An exposed tryptophan, a few glycines and prolines, and several arginines pose a mixed problem in recognition. A partner for this patch of a bacterial acylphosphatase faces nonpolar rings, bare backbone and positive charge side by side. The partner here is a 73-residue minibinder with three helices. All structures and binding outcomes that follow are computed, and none is measured.

Target sequence: MGRGQDNGTSRGNEPNGNDWQWLGDAMRVEVTLTGRVQGVGFRGFAQRHAMSLGLRGWVRNRYDGAVEVVAEGERYKLERFIALLREGPPWARVDDVEVRWSEYRGEFASFGVRG

Starting binder: PPPPFEEYSREVKAELDRIANGTYPIAGDPSLPPELRRRANRILANLPAMTPDEIRARYAALVRDVEAFRRRQ

At the start, the binder's Phe5, Leu16, Leu47 and Ile55 gather around target Trp91. Phe5, in the opening loop, also meets target Val40 and Arg36, and its neighbour Glu6 pairs with that arginine. From the first helix, Asp17 and Asn21 hydrogen-bond to target backbone, Asp17 pairs with target Arg43, and Tyr24 lies against target Gly44, Phe45 and Arg48. From the second, Asn41 hydrogen-bonds to target Arg48 and Pro48 rests on target Pro90. Each trial mutates the best binder so far, called the reference, and is compared with it.

Trial 1 puts proline in place of Phe5, and under this mutation predicted binding is worse. Proline still touches target Trp91 but loses Arg36 and Val40. Its small ring apparently cannot span the surface that phenylalanine covers, and Phe5 stays.

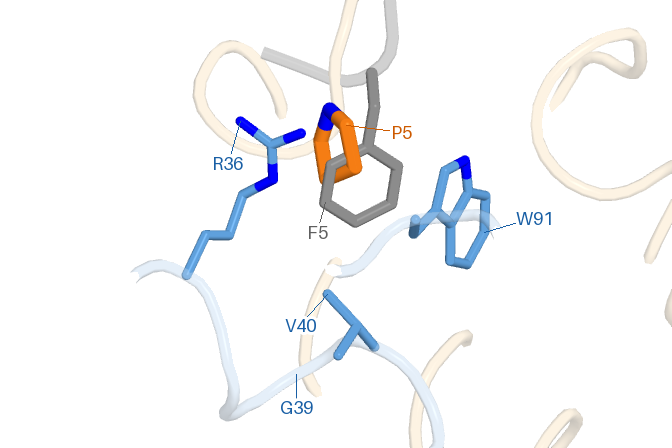
Proline in place of Phe5 near target Arg36, Val40 and Trp91, with the old side chain gray, the new one orange and target residues blue. Dashes in these pictures mark polar contacts in a single prediction; the text goes by what most predictions agree on, which may be fewer bonds.

Trial 2, with proline in place of Leu44, gives a large loss of predicted affinity. The leucine only grazes target Arg48 and Pro90, yet the variant cannot be placed reliably on the target. Proline lacks the amide hydrogen that helices use, so it may distort the second helix. The mutation is dropped.

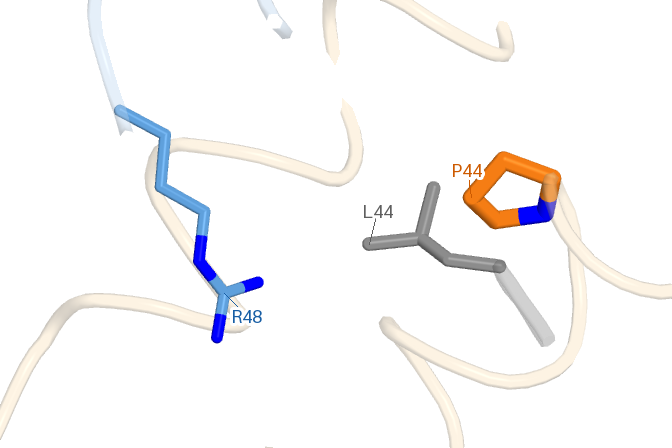
Proline in place of Leu44, with target Arg48.

Trial 3 combines tyrosine in place of Phe5 with threonine in place of Tyr24. Given these mutations, the model expects greatly diminished binding, and it finds no dependable arrangement. Threonine is probably too short to cover target Gly44, Phe45 and Arg48, while the new hydroxyl may sit poorly by target Val40 and Trp91. Either could be responsible, and neither is kept.

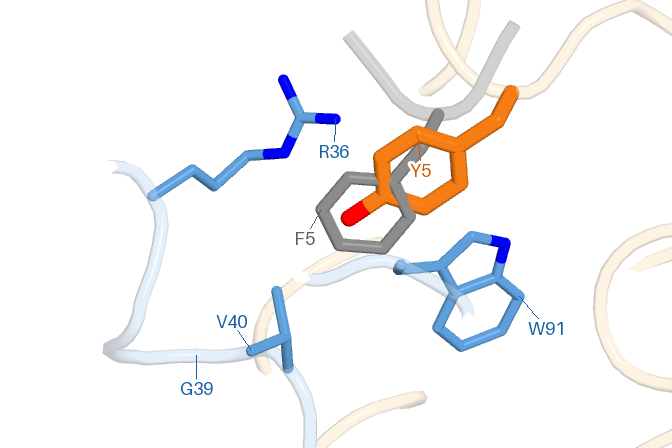
Tyrosine in place of Phe5, laid onto the earlier pose, with target Arg36, Val40 and Trp91.

Trial 4 introduces lysine in place of Pro48 and glutamine in place of Glu54. According to the prediction, this variant binds far better than the reference. Lys48 keeps the contact with target Pro90 and adds a hydrogen bond to its backbone, which proline cannot donate. Elsewhere, Tyr24 gains target Pro89 and Leu47 gains target Pro90, while Phe5 loses target Arg36. Position 54, in the third helix, makes no lasting contact before or after. The contacts suggest that lysine brings a closer fit to the target's proline loop, but its effect is not isolated. Both mutations enter the reference.

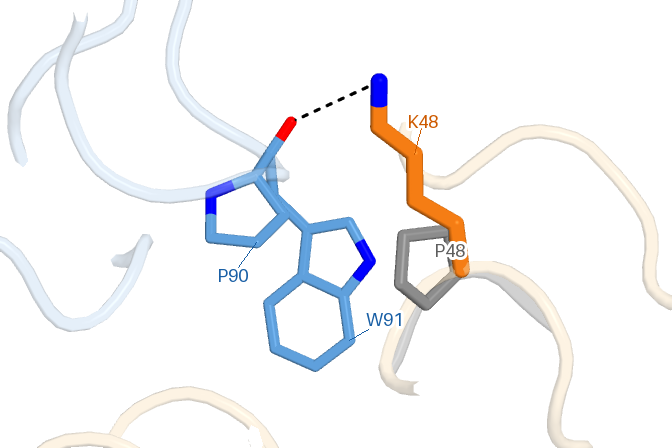
Lysine in place of Pro48, with target Pro90 and Trp91.

In trial 5, leucine in place of Phe5 with asparagine in place of Asp17 is predicted to disfavor complex formation strongly. No trustworthy complex emerges. In the reference, Asp17 lies on target Gly39 and hydrogen-bonds to the backbone of Val40 and Gly41, where a carboxylate may be a stronger acceptor than a neutral amide. Leucine also removes an aromatic face from beside target Trp91. The pair is discarded.

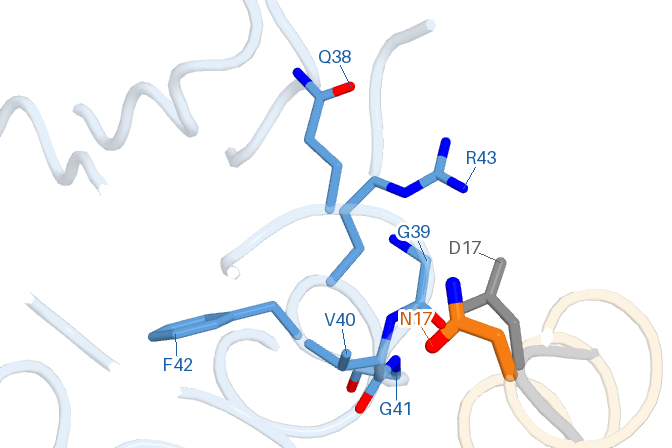
Asparagine in place of Asp17, laid onto the earlier pose, with target Gln38 through Arg43.

Trial 6 has tyrosine in place of both Phe5 and Glu6, a change that seems to hurt predicted binding badly. The binder's position becomes uncertain. Tyrosine cannot reproduce the salt bridge from Glu6 to target Arg36, and tyrosine at position 5 again has a companion mutation, so its own cost is unknown. The reference stands.

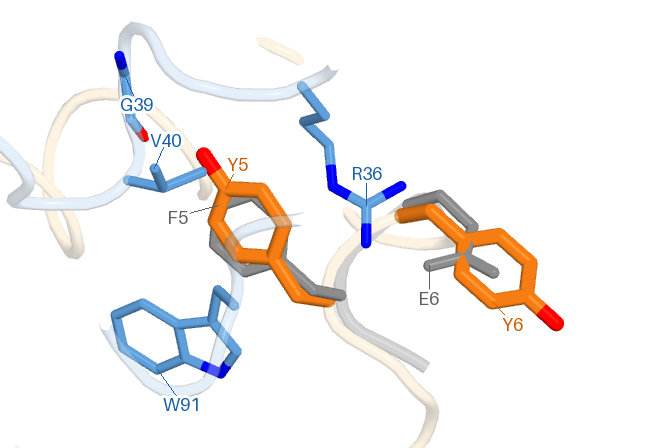
Tyrosines in place of Phe5 and Glu6, laid onto the earlier pose, with target Arg36, Val40 and Trp91.

Trial 7 puts phenylalanine in place of Tyr24 and valine in place of Gly28. Under these mutations, modelled binding is far worse. Phe24 keeps target Phe45 and Pro89 but loses Gly44 and Arg48, while Val28 presses against that arginine, which glycine only brushed. The missing hydroxyl may matter, or valine may crowd the arginine away from the ring. Neither mutation is retained.

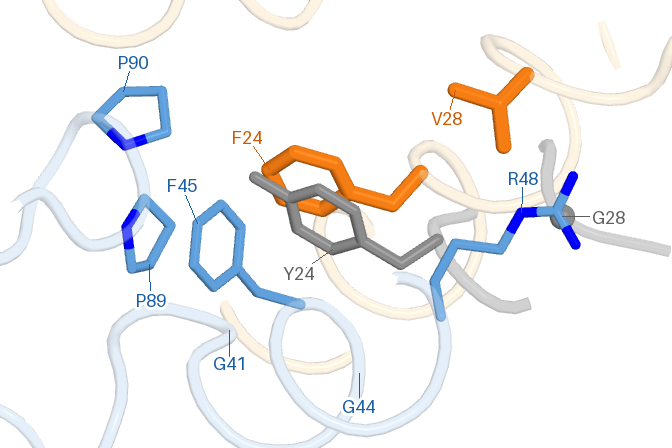
Phenylalanine in place of Tyr24 and valine in place of Gly28, with target Gly44, Phe45, Arg48 and Pro89.

Trial 8, with isoleucine in place of Glu6 and proline in place of Tyr24, brings a steep loss of predicted affinity. The model settles on no clear complex. Isoleucine removes the charge facing target Arg36, while proline removes a broad aromatic contact and may bend the first helix. Both are set aside, their separate costs unresolved.

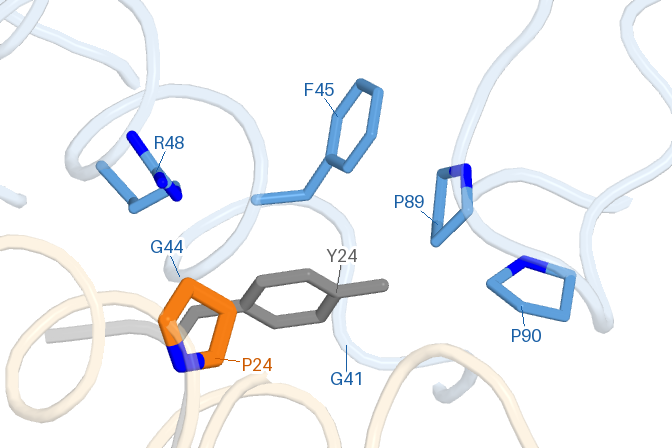
Proline in place of Tyr24, laid onto the earlier pose, with target Gly44, Phe45, Arg48 and Pro89.

Trial 9 pairs histidine in place of Asn21 with lysine in place of Leu47. Given this pair, expected binding is much diminished, and the bound geometry is unresolved. Asn21 fits against target Gly41 and hydrogen-bonds to the backbone of Gly44, where a ring may be too bulky. Leu47 covers target Pro90 and Trp91, where burying a charge could be costly. The reference is unchanged.

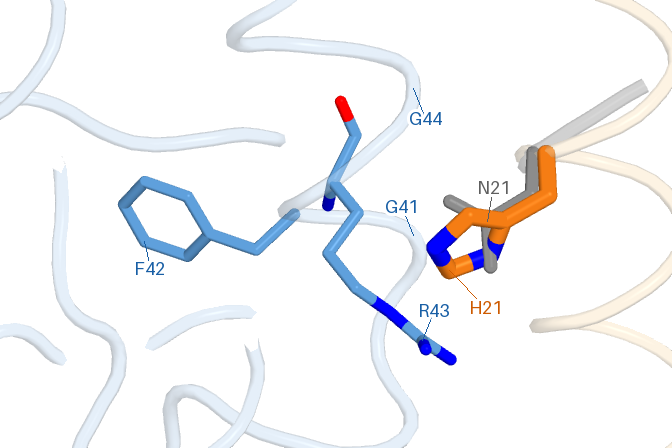
Histidine in place of Asn21, laid onto the earlier pose, with target Gly41 through Gly44.

Trial 10 puts aspartate in place of Ala20, and according to the prediction the variant binds far worse than the reference. This first-helix alanine only skims target Gly41 and Trp91, but with aspartate no credible docking remains. The space probably offers too little room and water for a carboxylate, so a light contact need not mean a permissive position. Ala20 stays.

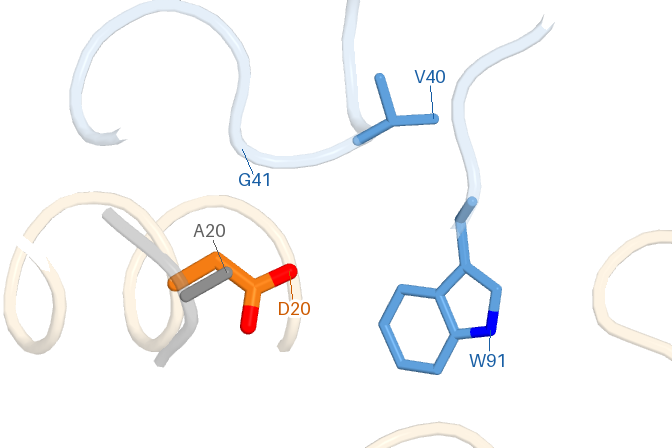
Aspartate in place of Ala20, with target Val40, Gly41 and Trp91.

In trial 11, glycine in place of Asp17 is predicted to disfavor complex formation. The hydrogen bonds to target Val40 and Gly41 disappear, leaving only glancing contacts. This single mutation supports a role for the aspartate in gripping backbone, although glycine may also loosen the helix. Asp17 is retained.

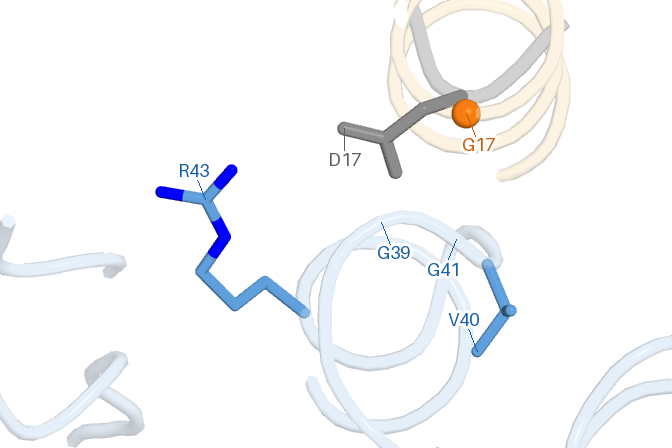
Glycine in place of Asp17, with target Gly39, Val40, Gly41 and Arg43.

Trial 12 has alanine in place of Pro25, a change that seems to help predicted binding. Proline makes a faint contact with target Gln47 and alanine makes no steady one, so contacts do not explain the gain. Alanine may let the first helix form more regularly next to Tyr24. The mutation joins the reference.

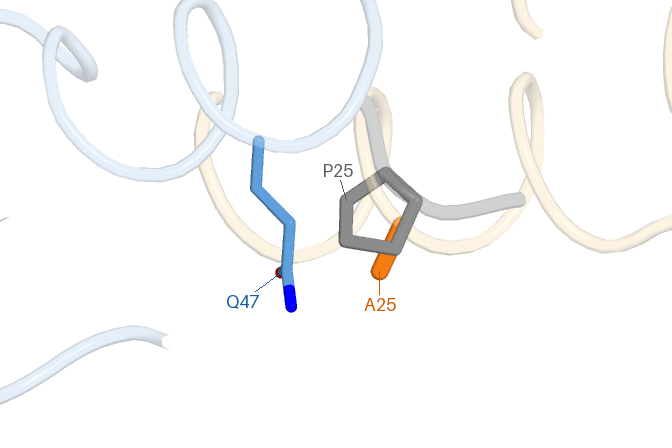
Alanine in place of Pro25, with target Gln47.

Trial 13 puts phenylalanine in place of Ile55, and under this mutation computed binding is far worse. Both side chains reach target Trp91 from the third helix, so the contacts give no explanation. The larger, rigid ring may disturb the packing around the tryptophan. Ile55 remains.

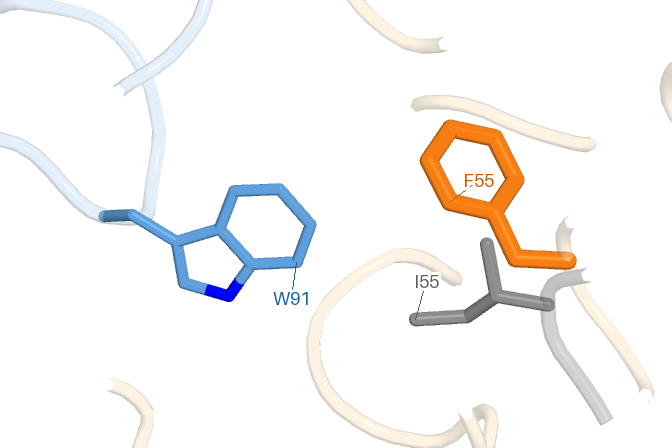
Phenylalanine in place of Ile55, with target Trp91.

Trial 14, with glutamate in place of Tyr24, yields a large loss of predicted affinity. Glutamate still meets target Gly44 and Phe45 and forms a salt bridge with Arg48. However, it loses target Pro89, and the binder's Asn41 loses its hydrogen bond to the arginine. The new ion pair apparently cannot repay the lost ring and hydrogen bond, and Tyr24 is kept.

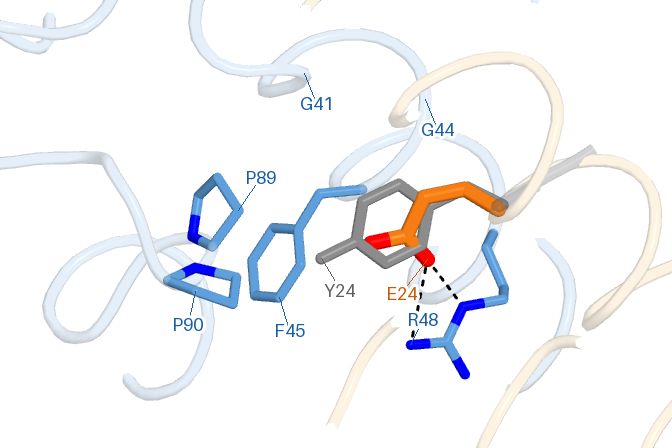
Glutamate in place of Tyr24, with target Gly44, Phe45, Arg48 and Pro89.

Trial 15 combines glutamate in place of Leu16 with serine in place of Asn41. Given both, the model expects sharply diminished binding and cannot position the binder with confidence. Glutamate would bring charge to a nonpolar contact with target Trp91, and serine may be too short to reach target Arg48. Either may contribute, and both are dropped.

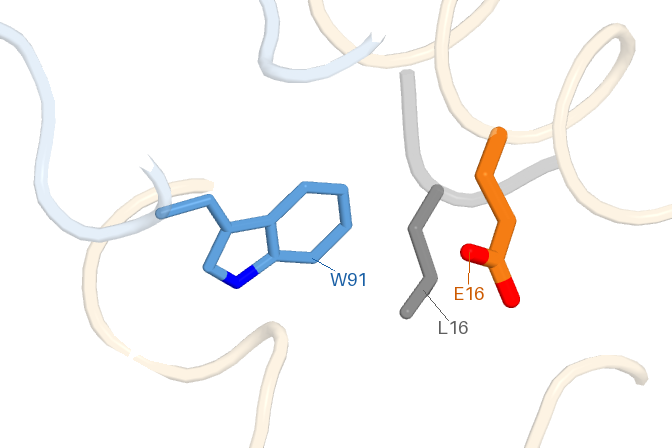
Glutamate in place of Leu16, with target Trp91.

Trial 16 introduces aspartate in place of Glu6 and serine in place of Ala27. According to the prediction, the variant binds about as well as the reference. Aspartate preserves the salt bridge to target Arg36, and serine hydrogen-bonds to target Arg48, which alanine scarcely reached. The new bond may merely replace one to water, or the two mutations may offset each other. The reference is kept.

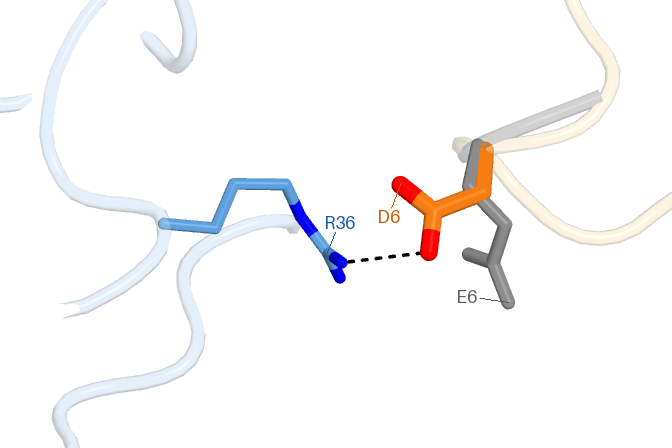
Aspartate in place of Glu6, with target Arg36.

The best design carries Ala25, Lys48 and Gln54 and is predicted to bind far better than the start. In its confidently modelled interface, Phe5 again touches target Arg36. Lys48 rests on target Pro90 without the earlier hydrogen bond, which makes that bond a doubtful explanation for the gain.

Final binder: PPPPFEEYSREVKAELDRIANGTYAIAGDPSLPPELRRRANRILANLKAMTPDQIRARYAALVRDVEAFRRRQ

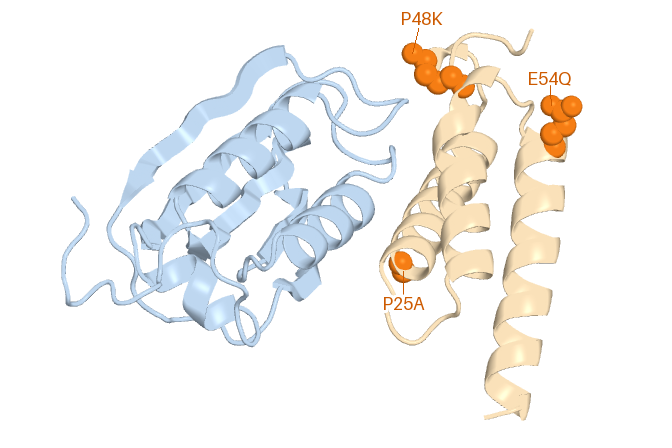
The final complex, with the target pale blue, the binder pale orange and the side chains that differ from the start as orange spheres.

The predictions favor a binder that surrounds target Trp91 with fitted nonpolar side chains: phenylalanine at 5, leucines at 16 and 47, and isoleucine at 55. They favor compact hydrogen-bonding groups, Asp17 and Asn21, against the target's glycine-rich backbone, with a small alanine at 20. Tyrosine at 24 covers the target helix and Pro89, Asn41 holds target Arg48, and either acid at 6 can pair with target Arg36. Alanine is preferred to proline at 25, as is lysine at 48 when accompanied by Gln54. The predictions disfavor proline at 44, added charge or bulk around the tryptophan, and trading the ring of Tyr24 for a salt bridge.